A lysine in a loop of the target, a transcriptional regulator from Burkholderiales, is the landmark of this site: the starting nanobody meets it with both CDR1 and CDR3, two of its three binding loops. CDR2 lies against the target's N-terminus and the helix that follows. All structures and binding effects described here come from computation, not from experiment.

Target sequence: MDPNPIDQAAAIVGSKASLAHLLGVTRAAVGQWSDSGRRVPAEHCPRIEAATKGAVRCEDLRPDVPWQVLRCGPRATGDAVHVLEGGVNAVQAA

Starting nanobody: QVQLVESGGGLVQVGGSLRLSCVVSGSVSSLPYIGWYRQAPGKRREMVADIIGGSYIRYAGSVKGRFTISRDNAKKTSYLQMNNVKPEDTGVYYCRLKQYSTYWGQGTQVTVSS

Folding the sequences together gives this model.
């Protein structure tokens, strides 16, 4: 029932042309992501999520990418025992 | 920190009208998505209408032409105008906001009596 994620994102930012401008790609590329079954490149997903204020999330755009790993912070090479004192603030996907 | 509160539900006769309101409060700067869903006893929650972005509006086929969704961004409020109601419109109506998370209200009961 829901429109595909690219159509939703385009509606939120204004148009497919506006979305393309935001991402530095052609309007035709955005059209292919919504119509022809080409997957949106994963590197564009965070900017789309931010532009839609999270109404369209990376997980909606590329469910094949394990975004959860980036959002929950690292299980730094294992469990918390290995990172007890490190104070490691793993950089989330940018 | 984000709350959605529905109101306006109640008893309405078949063919009558009712207007539901959903007020969004908390740390919300805009409504990139706002929607109305309903759940009848023993059935799954289903989409009734939503507004995506500035002006992309959708309706479930069963309510198109009878219900109207609208939004007042200044008041952070969405409305669902229900006209010519039918017995199958009976259920609990929920509003939904998508902004990094999905937020639901507590729901408001609509009962259509013959």

Numbering runs sequentially along each chain, not by an antibody scheme. Substitutions are always in the binder, and each round is compared with the reference, the best design so far.

## Round 1

Binder Pro32 rests on target Ala55. Binder Tyr100 lies against target Glu49, Lys53 and Gly54, and its backbone hydrogen-bonds to Arg57 and the backbones of Lys53 and Gly54. Could p.Pro32Trp with p.Tyr100Asn give a tighter hold?

No, the predicted hold is looser. The variant cannot be placed reliably, so its contacts are unknown. Tryptophan may crowd the space proline fills, but either substitution could be responsible.

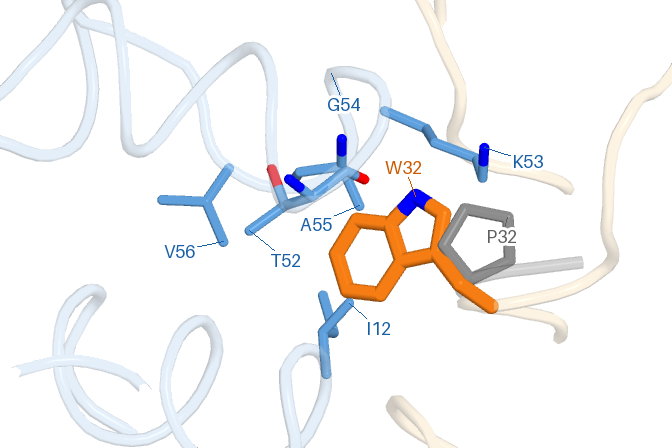
The p.Pro32Trp substitution, overlaid on the reference pose near target Ile12 and Ala55, with the old side chain gray, the new one orange and target residues blue. These views use one predicted model apiece and draw its polar contacts as dashes; only those that persist from model to model count as bonds in the text.

## Round 2

Binder Tyr100 spans target Glu49, Lys53 and Gly54. Does p.Tyr100Ile enhance binding?

No, it reduces predicted binding, and no dependable pose emerges. Isoleucine branches close to the main chain and may disturb the backbone hydrogen bonds made here.

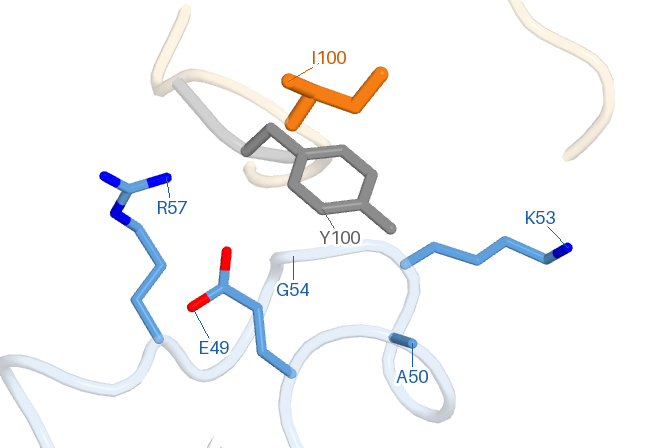
The p.Tyr100Ile substitution on the reference pose, near target Glu49, Lys53, Gly54 and Arg57.

## Round 3

Is binding preserved when p.Tyr100Asn alone replaces the ring lying against the target's Lys53 loop?

No, computed binding is reduced, with the pose unresolved. Asparagine is thus unfavorable even without Trp32, perhaps because its short polar side chain competes for backbone hydrogen bonds.

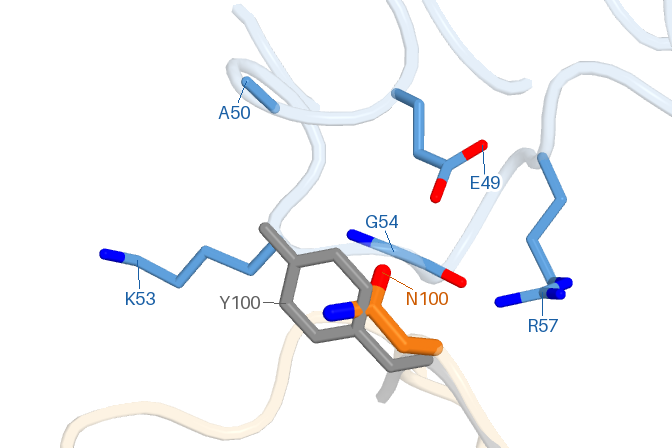
The p.Tyr100Asn substitution on the reference pose, near target Glu49, Lys53, Gly54 and Arg57.

## Round 4

Binder Ile52 nestles among target Pro3, Gln8 and Ile12, while Tyr100 meets the Lys53 loop. With p.Ile52Ser and p.Tyr100Phe, would the complex be more or less stable?

Less stable, the prediction says, and its geometry is uncertain. Phenylalanine drops only a hydroxyl, whereas serine gives up much of a hydrophobic contact. Serine is the likelier cause, though it is not tested alone.

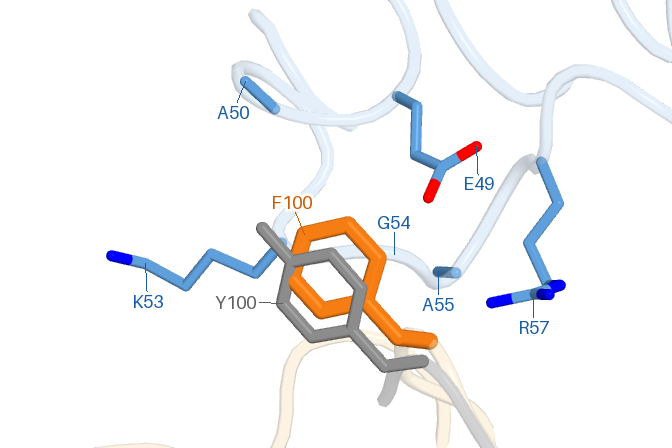
The p.Tyr100Phe substitution on the reference pose, near target Glu49, Lys53, Gly54 and Arg57.

## Round 5

Binder Gln99 only grazes target Lys53, Gly54 and Ala55. Does p.Gln99Phe make a better binder?

Yes, it is predicted to, and the variant becomes the reference. Phe99 settles against target Lys53, probably because a flat ring suits the nonpolar stretch of a lysine side chain. The gain comes even though binder Tyr100 loses its contact with target Glu49 and its backbone hydrogen bond with target Gly54.

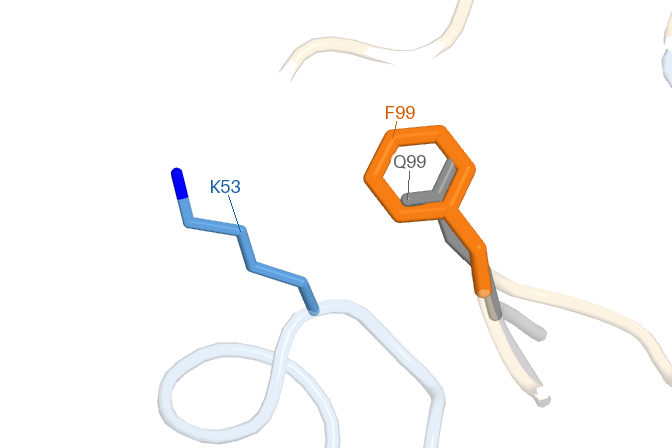
The p.Gln99Phe substitution beside target Lys53, with the old binder laid onto the new pose.

## Round 6

The binder's own Gly54 brushes target Ala11, and Tyr100 still leans on target Lys53 and Gly54. True or false: p.Gly54Lys with p.Tyr100Leu strengthens binding.

False; modelled binding gets weaker. Lys54 stays at the fringe of target Ala11. Leu100 keeps the backbone bond with target Lys53 but loses the packing and the bond to Arg57. Those losses may matter, as may the added positive charge, but the pair leaves the cause open.

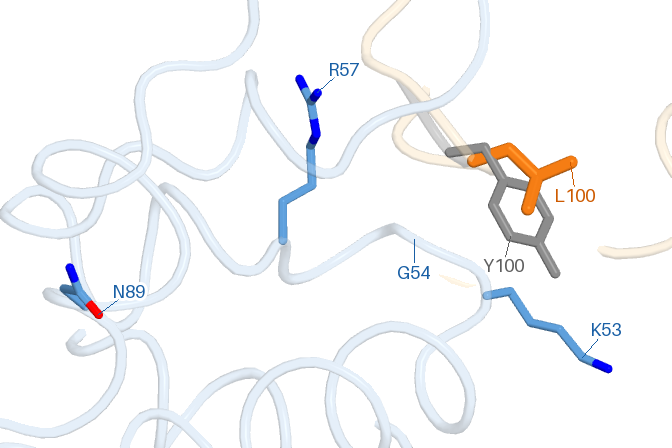
The p.Tyr100Leu substitution beside target Lys53, Gly54 and Arg57.

## Round 7

Binder Tyr103 has no lasting contact with the target. Could p.Tyr103Ala tighten the hold?

No, the expected hold is far looser, and no clear pose remains. Target contacts do not explain this. The tyrosine may support the shape of CDR3 from within the nanobody.

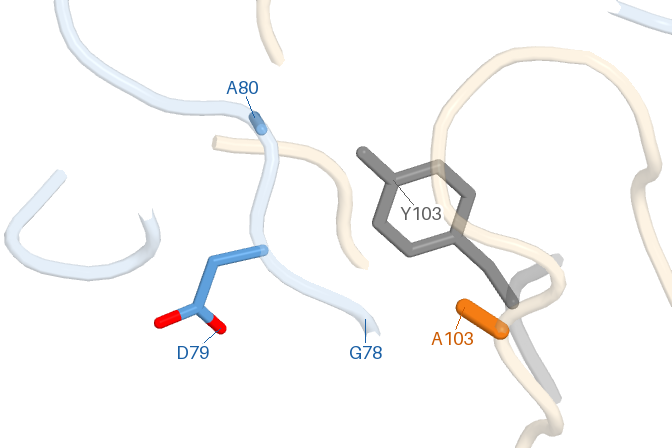
The p.Tyr103Ala substitution on the reference pose, with target Gly78, Asp79 and Ala80.

## Round 8

Binder Pro32 now touches target Ile12 and Ala55, while binder Lys98 hydrogen-bonds to target Gln8 and rests on Ala55. Does p.Pro32Glu with p.Lys98Met enhance binding?

No, it sharply reduces predicted binding, leaving no trustworthy arrangement to inspect. Glutamate would bring charge to a nonpolar patch, and methionine cannot donate lysine's hydrogen bond. Either could account for the drop.

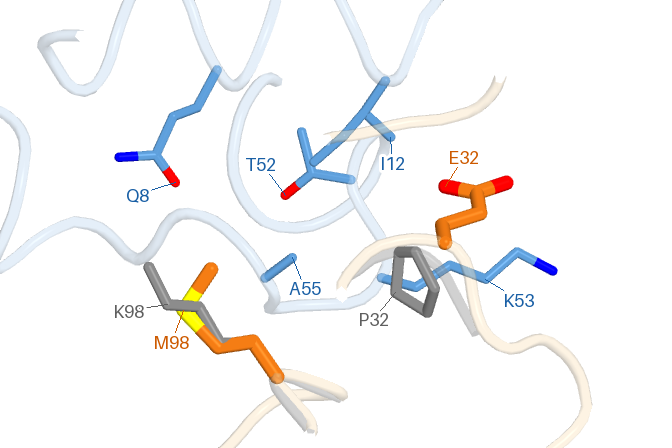
The p.Pro32Glu and p.Lys98Met substitutions on the reference pose, near target Gln8, Ile12 and Ala55.

## Round 9

Binder Ser30 now only skims target Lys53. Is binding preserved in the p.Ser30Tyr variant?

No, it is predicted to fall, and the ring's contacts cannot be established. This edge of the interface may have room only for a small side chain.

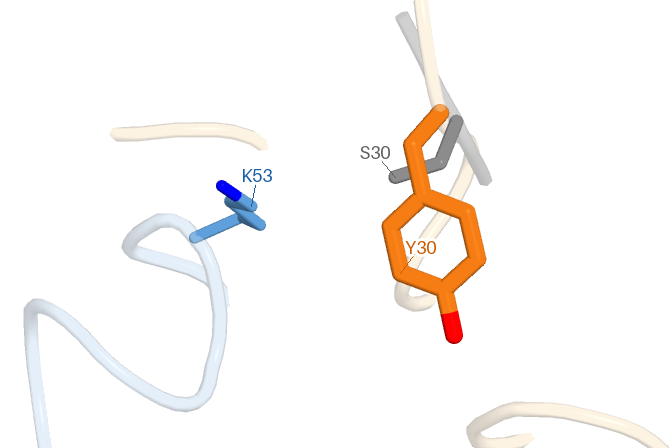
The p.Ser30Tyr substitution beside target Lys53.

## Round 10

Binder Ile52 sits on the target helix at Gln8, Ala11 and Ile12, and binder Ser101 lightly meets target Gly54, Gly78 and Asp79. Would p.Ile52Ser with p.Ser101Glu make the complex more or less stable?

Far less stable, as computed, with no settled pose. Both variants containing Ser52 fare poorly, suggesting that the helix needs a hydrophobic partner, although Glu101 may contribute here.

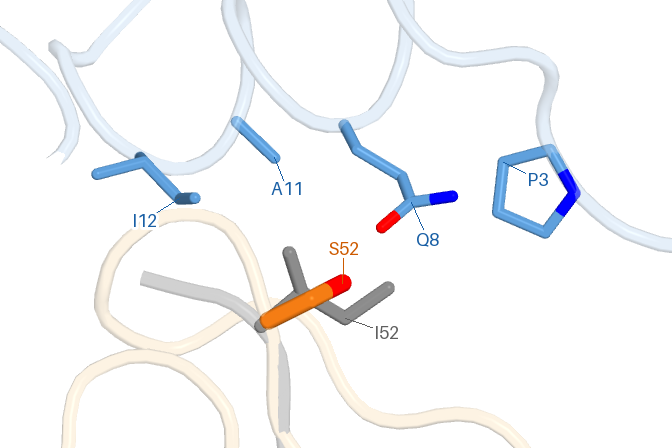
The p.Ile52Ser substitution on the reference pose, near target Pro3, Gln8, Ala11 and Ile12.

## Round 11

Binder Ser30 just reaches target Lys53, which Tyr100 holds through packing and a backbone bond. Does p.Ser30Asp with p.Tyr100Glu make a better binder?

No, a worse one by prediction, and its placement is unclear. Acids near a lysine look attractive, but the cost of stripping water from them may exceed any attraction.

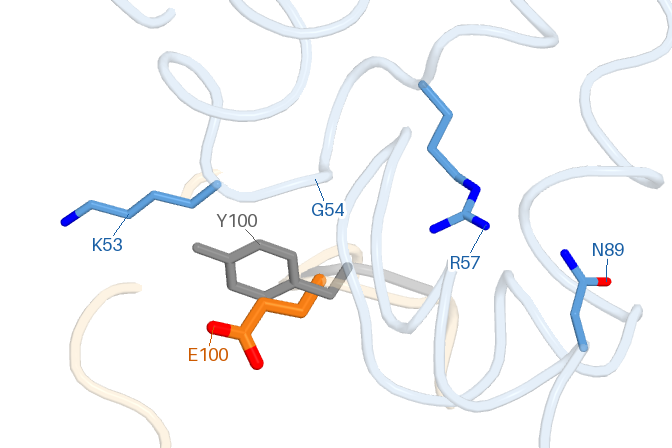
The p.Tyr100Glu substitution beside target Lys53, Gly54 and Arg57.

## Round 12

Binder Pro32 covers target Ile12 and Ala55, and Tyr100 lines the Lys53 loop. True or false: p.Pro32Asp with p.Tyr100Gly strengthens binding.

False; predicted binding gets much weaker, and no contacts can be assigned. Losing proline and gaining glycine could loosen two binding loops at once, while aspartate would face a nonpolar surface.

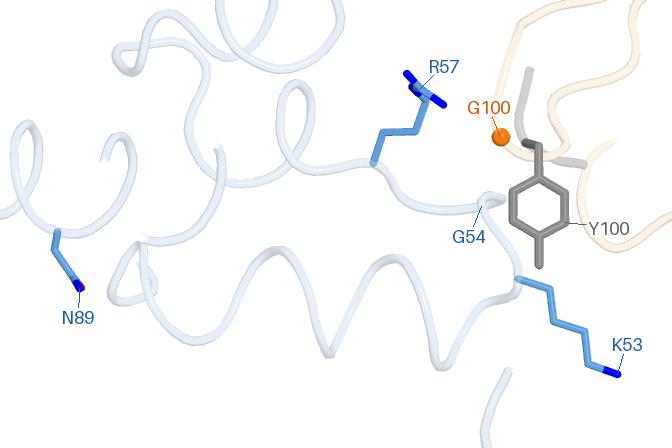
The p.Tyr100Gly substitution beside target Lys53, Gly54 and Arg57.

## Round 13

Binder Tyr100 uses its backbone to hydrogen-bond with target Lys53 and Arg57. Could p.Tyr100Asp alone give a tighter hold?

No, the modelled hold is far looser, without a credible pose. Despite the basic residues nearby, a carboxylate so close to the main chain may upset those bonds, echoing the similarly shaped asparagine.

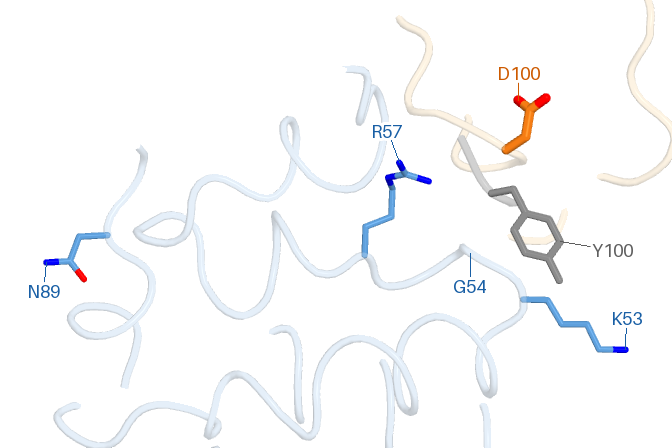
The p.Tyr100Asp substitution beside target Lys53, Gly54 and Arg57.

## Round 14

Besides making those bonds, binder Tyr100 presses on target Lys53 and Gly54. Does p.Tyr100Gln enhance binding?

Yes, it enhances predicted binding and joins Phe99 in the reference. Gln100 retains only the backbone bond with target Lys53, so the contacts do not explain the gain. Leu100 shows the same pattern in a weaker variant. Perhaps glutamine suits because it is neutral and polar, with its amide farther from the backbone than asparagine's.

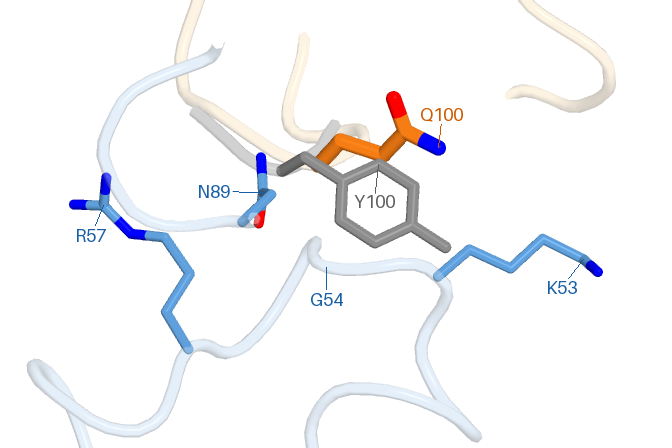
The p.Tyr100Gln substitution beside target Lys53, Gly54 and Arg57.

## Round 15

Binder Tyr33 scarcely reaches target Asp2, and binder Ser101 grazes target Gly54 and Arg57. Is binding preserved with p.Tyr33Phe and p.Ser101Arg?

Preserved and greatly improved in the prediction, so both are carried forward. Phe33 fits against target Asp2 and Gln8, while Arg101 only brushes target Gly54. Elsewhere, binder Tyr56 gains contact with target Pro3, and Gln100 forms a backbone bond with target Gly54. Removing the hydroxyl may let the binder sit closer, though arginine's share cannot be separated.

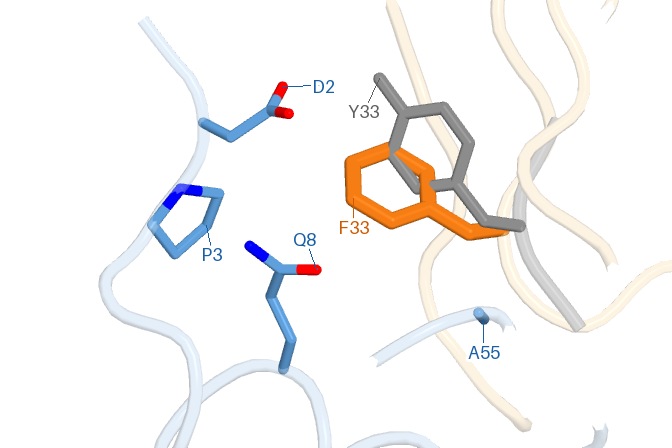
The p.Tyr33Phe substitution beside target Asp2, Pro3, Gln8 and Ala55.

## Round 16

Binder Ser29 makes glancing contact with target Lys53, and binder Ile52 fits among target Pro3, Gln8, Ala11 and Ile12. With p.Ser29Val and p.Ile52Leu, would the complex be more or less stable?

It is expected to be far less stable, and its pose is indeterminate. Leucine is about as hydrophobic as isoleucine but branches differently, so shape may matter here. Alternatively, valine may distort CDR1.

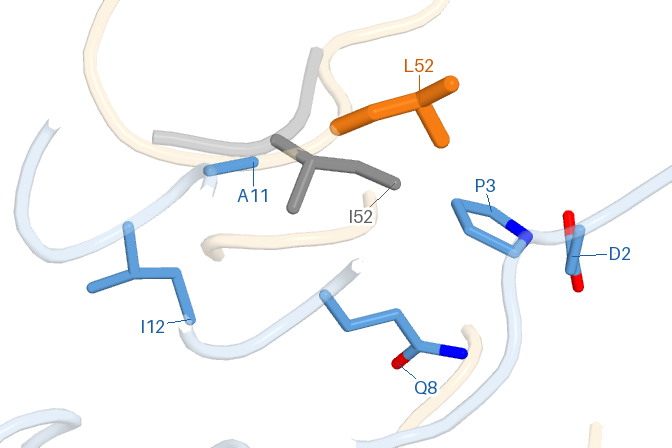
The p.Ile52Leu substitution beside target Pro3, Gln8, Ala11 and Ile12.

## Round 17

Binder Pro32 rests on target Ile12 and Ala55, while binder Arg58 hydrogen-bonds to the backbone of target Met1 and lies against Pro3. Does p.Pro32Thr with p.Arg58Glu make a better binder?

No, a far worse one as computed, with no reliable placement. Glutamate would forfeit arginine's hydrogen-bond donors and bring negative charge near target Asp2. Losing proline's rigidity may also hurt.

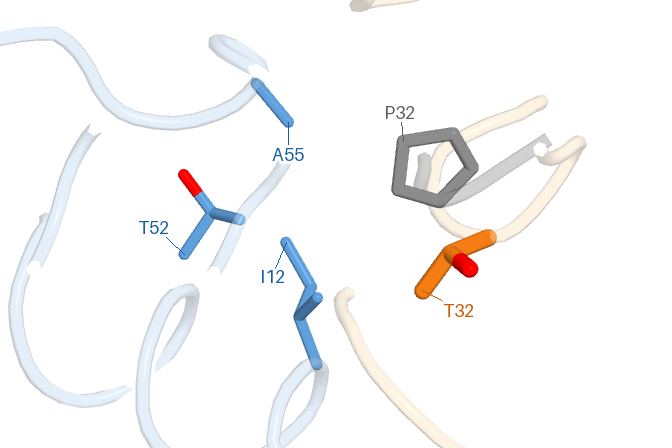
The p.Pro32Thr substitution on the reference pose, near target Ile12, Thr52 and Ala55.

## Round 18

Binder Gly54 skims target Ala11, and the backbone of binder Gln100 bonds with target Lys53, Gly54 and Arg57. True or false: p.Gly54Glu with p.Gln100His strengthens binding.

True, predicted binding improves, and both enter the reference. His100 keeps those bonds and adds packing against target Lys53 and Gly54, while Glu54 remains at the edge of target Ala11. The compact polar ring is a plausible source of the gain, but neither substitution is tested alone.

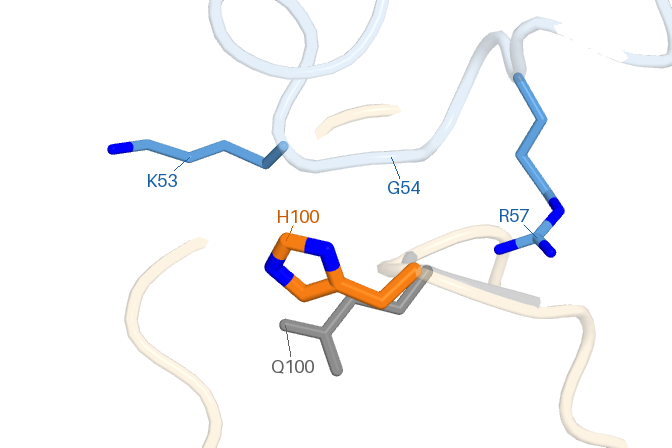
The p.Gln100His substitution beside target Lys53, Gly54 and Arg57.

## What the target wants

The best design carries p.Tyr33Phe, p.Gly54Glu, p.Gln99Phe, p.Tyr100His and p.Ser101Arg, and is predicted to bind far better than the start, with a confidently modelled interface.

Final nanobody: QVQLVESGGGLVQVGGSLRLSCVVSGSVSSLPFIGWYRQAPGKRREMVADIIGESYIRYAGSVKGRFTISRDNAKKTSYLQMNNVKPEDTGVYYCRLKFHRTYWGQGTQVTVSS

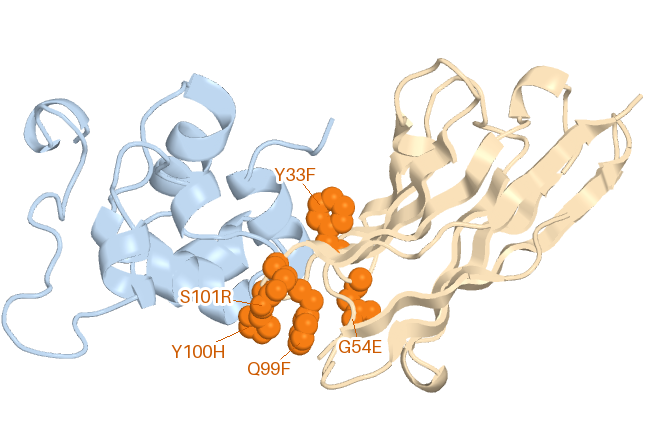
The whole final complex, with the target pale blue, the binder pale orange and side chains that differ from the start as orange spheres.

At the target's Lys53 loop, the predictions favor an aromatic ring at binder position 99 and backbone hydrogen bonds from position 100, where histidine or glutamine serves best. Across the target's N-terminus, adjoining helix and Ala55, they favor close packing by binder Pro32, Phe33, Ile52 and Tyr56.

Basic binder residues complete the modelled interface. Arg96 and Lys98 form salt bridges with target Asp2, Lys98 also hydrogen-bonds to target Gln8 and the Ala55 backbone, and Arg58 holds the backbone of target Met1. Binder Asp50 lies near the like charge of target Asp2, a possible liability that remains untested.

The predictions disfavor isoleucine, asparagine and especially aspartate at binder position 100, tyrosine at 30, and trimming Tyr103 to alanine, despite its lack of steady contact. They also argue for leaving Pro32, Ile52, Arg58 and Lys98 in place, although that evidence comes only from paired substitutions.